# Designing a nanobody against a Solanoideae S-protein homolog

The target is an S-protein homolog from Solanoideae, a subfamily of the nightshades. The sequence used may cover just one domain.

Target sequence: MSSSLKFQLSILVYLFFFLSSFPFYGTSTKFFMPFFNVNVIDELIDPLDMDCAINGITQPRVSLRQSHLHKYSVDVGAQEEATLLCNMTSGPRSGSFLLFKYSRDIPRCEIKDKRCTWNLMPTGLYLFFNSQQNLIFNWTMSS

The binder is a 113-residue nanobody that starts as: DVQLVESGGGLVQPGGSLRLSCAASESISRFILMAWYRQGPGEQRELVAVITSEGNTGYADSVKGRFTISRDNAKNMVYLLMSNLRPEDTAVYYCNRIYRSPWGQGTQVTVSS

Here is the predicted structure of the unmutated complex.
């Protein structure tokens, strides 16, 4: 298997894979590429900085401007409780928010389109489900 | 990988009931989510019902009040009780660990007057 690709099994590709053995594969490895998208739409006036971790693995900082969207692809097969945890700051607003937790969010997000969508508003963080925006988290405000 | 085998489908008249079964090849007690999906002719596969390891459930709007998902960890079974069936419920029904198991063969449910 292996002589090829170890690099980062997890990073890499998780590959897709099964492309190496005939029998099928169906036995040993059914390799799924199970990614679920979490969209973050910035509706704040001050620039937004996000420092997020997917399944505990730190991602590069992202800076957004008003009306821009960023997408995180969460590997929901990597661990039993897959997560996206983000530290955010925008002017006087800040906080640490669990934007995705597999058991909490899979049942309520748009699962057939593989996405959850957050709108970051001055009044808080809203998640879209049940055909409406739902306030889930409040900002911490600096004095 | 866990094997999930669906059964219990069949032909039923509108207003009828069926109970679908999903047999797992290993213990399901640690599975945080189990779900039923369906795929009608020419349609995309859609989530129908989900149940957590704690017993909390969720349903698509189109089946709320008519379908009930349940799990029996001792028997390694997940069930979908379907009541008041309508022609639009006609589909192949699949049990799945939501992004964590392969799709099985499914079980056909046909609601025909």
């Amino acid at each position: 298997m292996s002589s090829s690709l170890k690099f980062q099994l997890s990073i890499l590709v998780y590959l897709f894979f099964f492309l190496s053995s005939f029998p099928f594969y169906g036995t040993s490895t059914k390799f799924f590429m199970p990614f679920f998208n979490v969209n973050v739409i910035d509706e704040l006036i001050d620039p937004l900085d996000m420092d997020c971790a997917i399944n505990g693995i730190t991602q590069p900082r992202v800076s957004l401007r008003q009306s821009h969207l960023h997408k995180y692809s969460v590997d929901v097969g990597a661990q039993e409780e897959a997560t996206l945890l983000c530290n955010m700051t925008s002017g006087p607003r800040s906080g640490s928010f669990l934007l995705f937790k597999y058991s909490r969010d899979i049942p309520r997000c748009e699962i057939k389109d593989k996405r959850c969508t957050w709108n970051l508003m001055p009044t808080g963080l809203y998640l879209f489900f049940n055909s409406q925006q739902n306030l889930i988290f409040n900002w911490t405000m600096s004095s | 990988d866990v094997q999930l085998v669906e059964s219990g489908g069949g032909l039923v008249q509108p207003g009828g009931s069926l109970r679908l079964s999903c047999a797992a090849s290993e213990s399901i007690s640690r599975f945080i989510l189990m779900a039923w999906y369906r795929q009608g002719p020419g349609e995309q596969r859609e989530l129908v019902a989900v149940i957590t390891s704690e017993g909390n459930t969720g349903y698509a709007d189109s089946v709320k009040g008519r379908f009930t998902i349940s799990r029996d960890n001792a028997k390694n079974m997940v069930y979908l009780l379907m009541s008041n069936l309508r022609p639009e419920d006609t589909a192949v029904y699949y049990c799945n660990r939501i992004y964590r198991s392969p799709w099985g063969q499914g079980t056909q449910v046909t609601v025909s007057s």

The target site includes helical residues Y102, S103, I106, P107 and I111, strand residues F36 and K114, and loop residues P34, V76, Q79, E80 and E81. Numbering is sequential along each chain and follows no antibody scheme.

Every structure and outcome here is computed, and none is measured. Each variant is made from the best design so far, called the reference, and compared with it.

## I98D and Y99F

What do I98D and Y99F do in the binder's CDR3?

Prediction: They are expected to hurt, and no reliable pose emerges. In the reference, I98 lies against target I106 and hydrogen-bonds through its backbone to Y102, while Y99 contacts target P34, F36, V76 and K114. Aspartate brings charge to a nonpolar contact, a plausible cost, though the lost tyrosine hydroxyl could also matter.

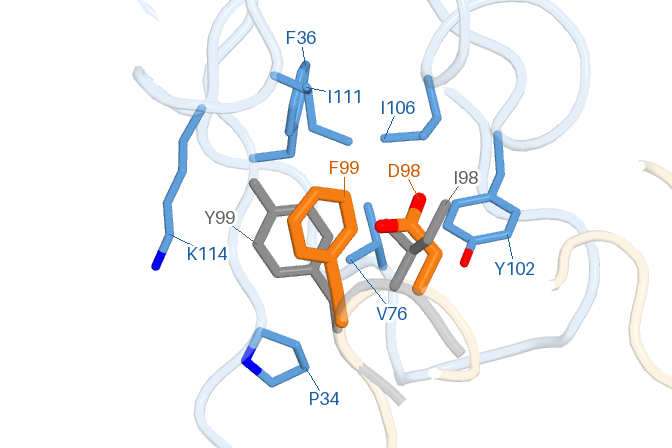
I98D and Y99F overlaid on the reference pose near target F36, V76, Y102 and I106, with old side chains gray, new ones orange and target residues blue. These views use one predicted model apiece and draw its polar contacts as dashes; only those that persist from model to model count as bonds in the text.

## Y99G and S101G

How does CDR3 fare with Y99G and S101G?

Prediction: The variant underperforms in silico and cannot be placed with confidence. Binder S101 has no stable target contact, so the likelier cost is removing the ring that meets target F36 and V76. The glycines may also loosen the loop.

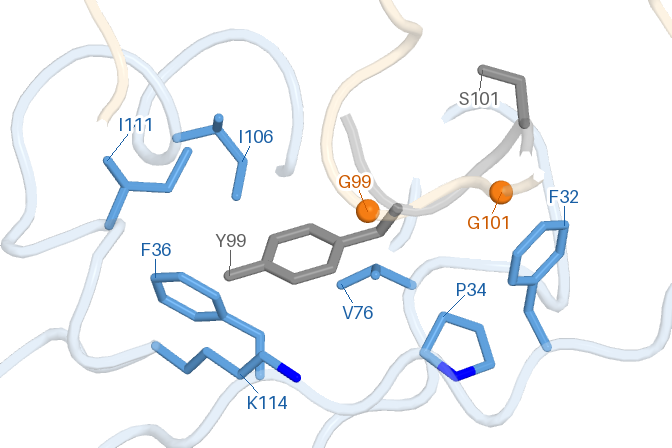
Y99G and S101G overlaid on the reference pose near target P34, F36, V76 and K114.

## V50L and I98L

What follows from the conservative mutations V50L and I98L?

Prediction: The pair is predicted to weaken binding, leaving the pose uncertain. In the reference, CDR2 residue V50 rests on target P107, and I98 on I106. Leucine keeps both positions hydrophobic but branches farther from the backbone, so shape may be the difficulty.

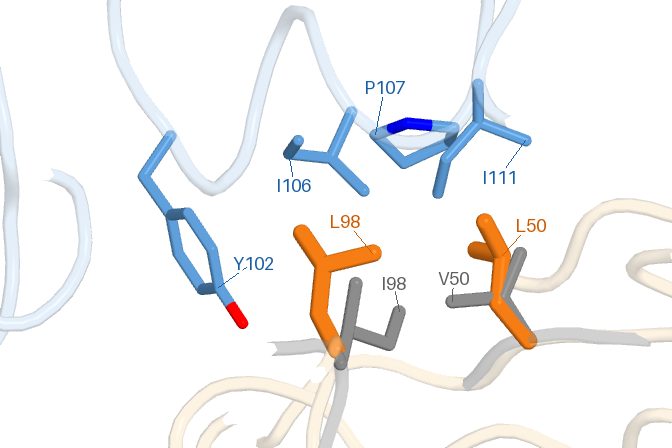
V50L and I98L overlaid on the reference pose near target I106 and P107.

## L33W and V50T

What happens with L33W in CDR1 and V50T in CDR2?

Prediction: Binding is less likely, by the model, which finds no dependable pose. Binder L33 normally fits against target Y102, S103 and I106. Tryptophan may crowd that helix, while threonine puts a hydroxyl against nonpolar P107.

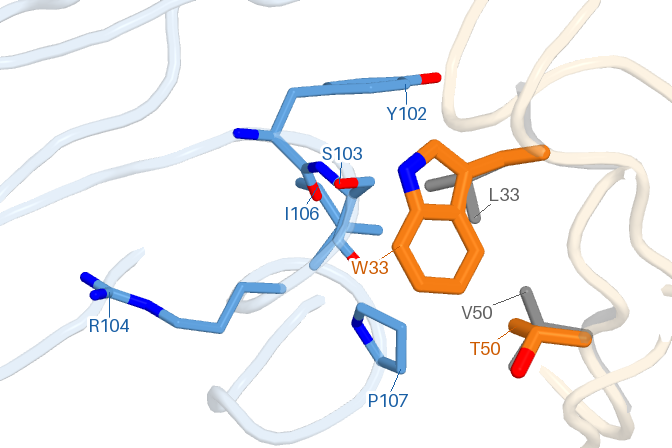
L33W and V50T overlaid on the reference pose near target Y102, S103, I106 and P107.

## Y99F and S101E

What is the effect of pairing Y99F with S101E?

Prediction: It is predicted to be damaging, with no trustworthy pose. The ring that faces target F36 and V76 loses its hydroxyl, and a CDR3 position without lasting contacts gains negative charge. Neither can be singled out.

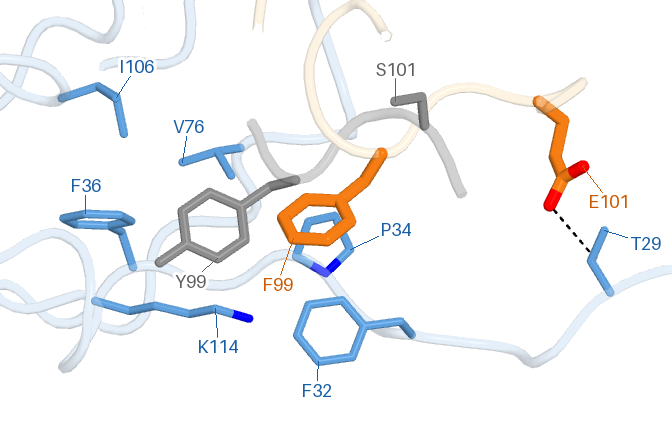
Y99F and S101E near target P34, F36, V76 and K114.

## T52N and N56F

How do T52N and N56F affect CDR2?

Prediction: The variant outperforms in silico and becomes the reference. Neither old residue holds a steady contact. Now binder N52 hydrogen-bonds to the backbone of target S103, perhaps through its longer reach, and F56 grazes P107.

The pose also shifts. Binder I32 gains packing on target Y102, V50 on I106, and I98 on V76. Binder R97 and I98 lose their backbone hydrogen bonds to Y102, and Y99 leaves F36.

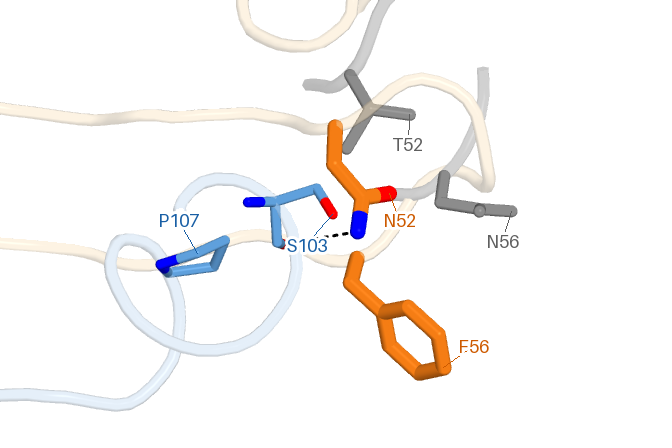
T52N and N56F near target S103 and P107.

## I32P and P102E

What comes of I32P in CDR1 with P102E in CDR3?

Prediction: They are expected to hurt badly, and the pose is unresolved. Binder I32 contacts target E80, Y102 and S103 in the reference, and its backbone hydrogen-bonds to E80. Proline lacks an amide hydrogen to donate, while binder P102 has no stable contact to lose. The cause remains open.

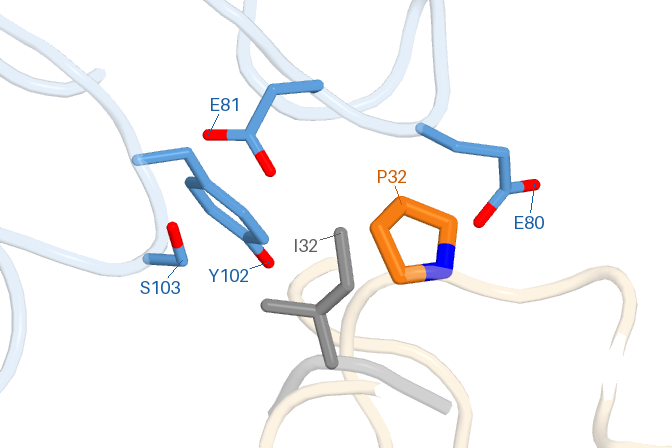
I32P near target E80, E81, Y102 and S103.

## I32P and I98A

And what if I32P comes with I98A?

Prediction: This pairing is predicted to be advantageous and becomes the reference. Binder P32 gives up the hydrogen bond to target E80 but packs against E80, E81 and Y102, so that bond appears dispensable. A98 sheds isoleucine's packing on V76, Y102 and I106 and restores the backbone hydrogen bond to Y102.

In the shifted pose, binder R97 also regains its bond to target Y102, Y99 reaches F36 and I106, and R100 leaves G77. The small alanine may let CDR3 settle more closely.

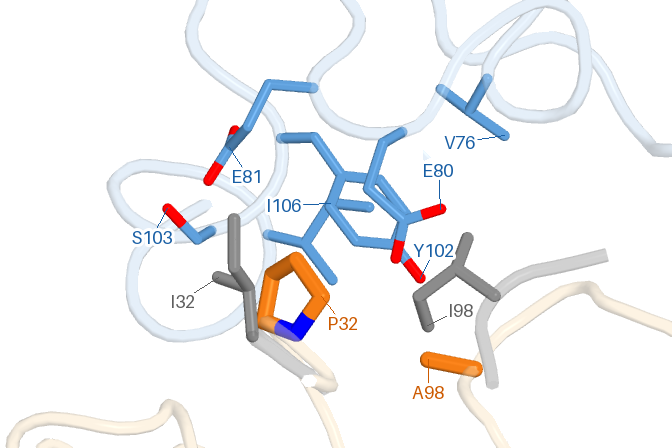
I32P and I98A near target V76, E80, E81, Y102 and I106.

## R30L and R100N

What do the arginine replacements R30L and R100N do?

Prediction: They are predicted to weaken binding sharply, with no credible pose. CDR1 residue R30 only brushes target E80, but CDR3 residue R100 hydrogen-bonds to Y102 and the backbone of V76, Q79 and E80. Asparagine may be too short for that role, and both mutations remove positive charge near an acidic loop.

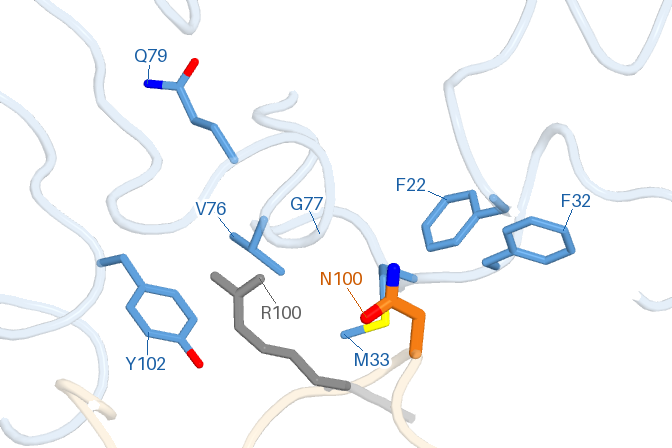
R100N overlaid on the reference pose near target V76, G77, Q79 and Y102.

## F31H and G58R

How does the binder respond to F31H and G58R?

Prediction: It is much less likely to bind, by the model, and its placement is uncertain. In the reference, F31 in CDR1 skims target E80, and G58 in CDR2 skims P107 and I111. Such light contacts explain little, although arginine may be too bulky beside those nonpolar residues.

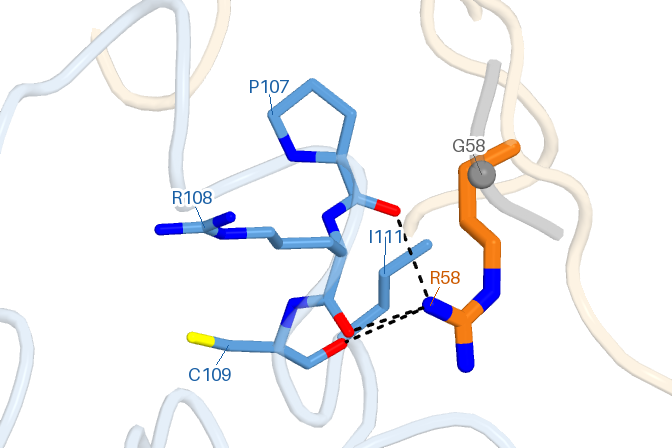
G58R near target P107, R108, C109 and I111.

## P32N and A98D

What happens when P32N and A98D add polar side chains?

Prediction: They are predicted to be severely damaging, and no convincing pose remains. Asparagine replaces the ring that lies against target E80, E81 and Y102. Aspartate puts charge where the binder's backbone meets Y102. Both variants containing D98 underperform, suggesting it fits poorly, though neither isolates it.

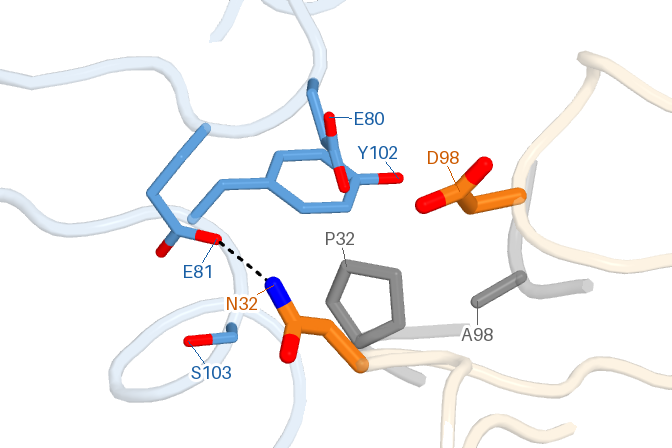
P32N and A98D near target E80, E81, Y102 and S103.

## S101G and P102E

What do S101G and P102E do together in CDR3?

Prediction: They are expected to help, and both pass into the new reference. Neither position contacts the target steadily, before or after. Binder Y99 gains a hydrogen bond to the backbone of target I111, while R97 loses its bond to Y102 and R100 its bond to the E80 backbone.

These contacts do not clearly explain the gain; altered loop flexibility might. Each mutation appears earlier in an underperforming variant, so context seems to matter.

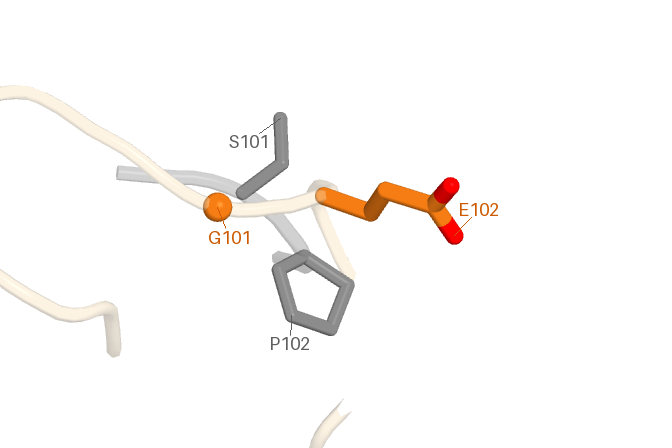
S101G and P102E, with no target residue close enough to be drawn.

## F31W and T57V

How do F31W in CDR1 and T57V in CDR2 compare with the reference?

Prediction: They underperform in silico. Binder W31 only grazes target E80, and V57 only grazes P107, just like their predecessors. Binder R100 even recovers its hydrogen bond to the E80 backbone, so the contacts leave the decline unexplained.

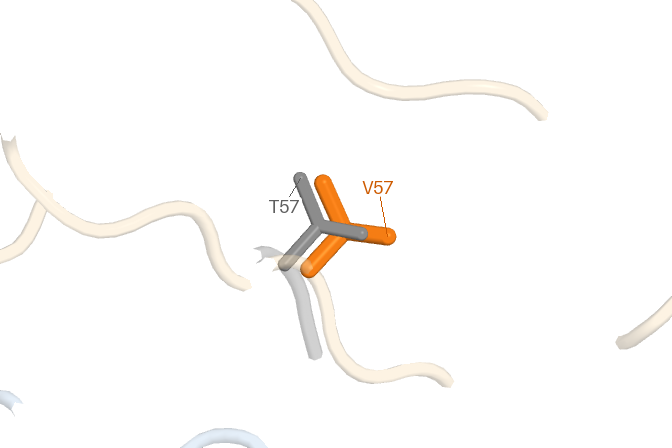
T57V, with no target residue close enough to be drawn.

## Y99F and R100K

What is the result of combining Y99F with R100K?

Prediction: The pair is predicted to strengthen binding and becomes the reference. Binder F99 loses the hydrogen bond to target I111 but keeps its packing on F36, V76, I106 and K114. The ring therefore seems to matter more than the hydroxyl, and the earlier Y99F results may reflect different partners or backgrounds.

Binder K100 gives up arginine's salt bridge to target E80 and its packing on Q79 and E80. It still lies along Y102 and hydrogen-bonds to the backbone of V76 and Q79, and now of E80 too, as suits an amino group among carbonyls. Elsewhere, binder N52 gains packing on S103 and A98 on Y102, while L33 leaves S103.

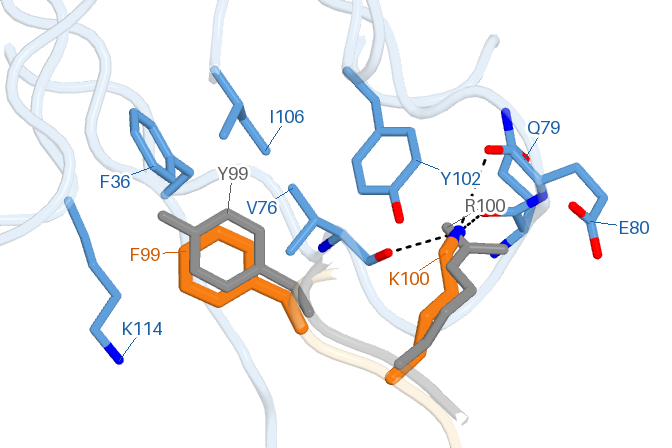
Y99F and R100K near target F36, V76, Q79, E80 and Y102.

## F56I and F99P

What follows when F56I and F99P replace aromatic rings?

Prediction: They are expected to hurt greatly, with no well-defined pose. Binder F56 has only a glancing contact with target P107, whereas F99 engages F36, V76, I106 and K114. Proline probably cannot cover that patch and may distort CDR3.

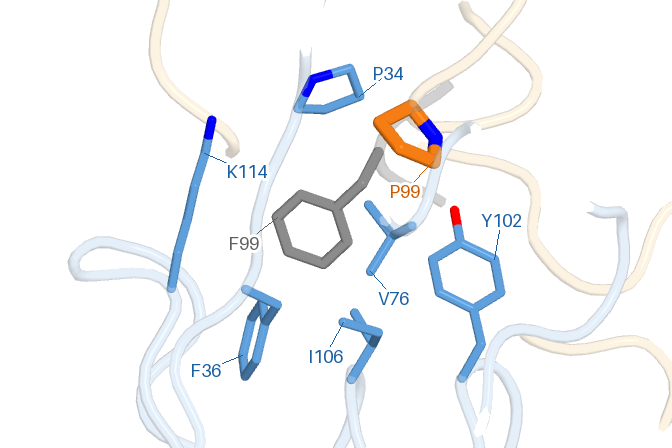
F99P near target F36, V76, I106 and K114.

## L33F and N52T

What do L33F and a return to threonine through N52T do?

Prediction: The variant underperforms by a wide margin in silico and lacks a reliable pose. Binder L33 sits against target Y102, I106 and P107, where phenylalanine, like tryptophan, may be too large. Threonine may also fall short of the S103 backbone that N52 reaches.

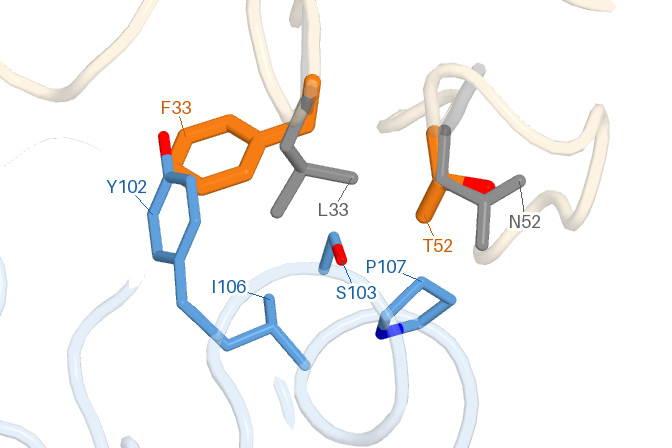
L33F and N52T overlaid on the reference pose near target Y102, S103, I106 and P107.

## What this target wants from a binder

The best design carries I32P, T52N, N56F, I98A, Y99F, R100K, S101G and P102E. It far outperforms the starting nanobody in silico, with a confidently predicted interface.

Final sequence: DVQLVESGGGLVQPGGSLRLSCAASESISRFPLMAWYRQGPGEQRELVAVINSEGFTGYADSVKGRFTISRDNAKNMVYLLMSNLRPEDTAVYYCNRAFKGEWGQGTQVTVSS

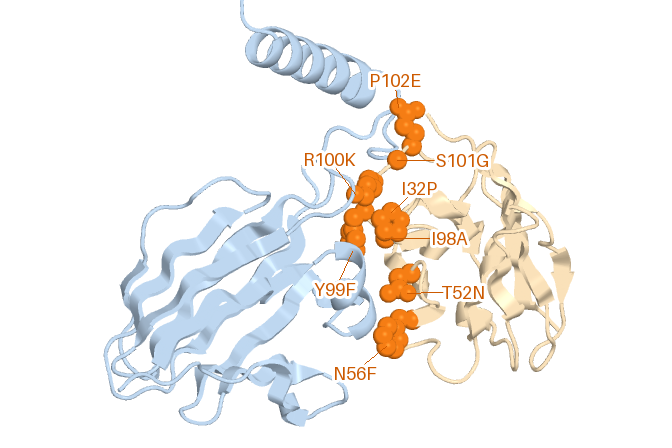
The final complex, with the target pale blue, the binder pale orange and side chains that differ from the start as orange spheres.

Because mutations come in pairs, preferences at single positions are inferences. In CDR3, the predictions favor an aromatic ring at binder position 99 against target F36, V76, I106 and K114. They favor a long, positive side chain at 100 that reaches the backbone of V76, Q79 and E80. A small residue at 98 accompanies a backbone hydrogen bond to target Y102, and binder R97 supplies a salt bridge to E80.

Along the target's helical surface, the predictions favor modest hydrophobic side chains: binder L33 against Y102, I106 and P107, V50 against P107, and framework L47 against I111. Binder N52 offers a hydrogen bond to the S103 backbone, and P32 packs against E80, E81 and Y102.

The predictions argue against aromatic bulk at binder position 33, aspartate at 98, glycine or proline at 99, and a short, neutral residue at 100. Even favored mutations can underperform in other combinations, so each needs judging alongside its partners.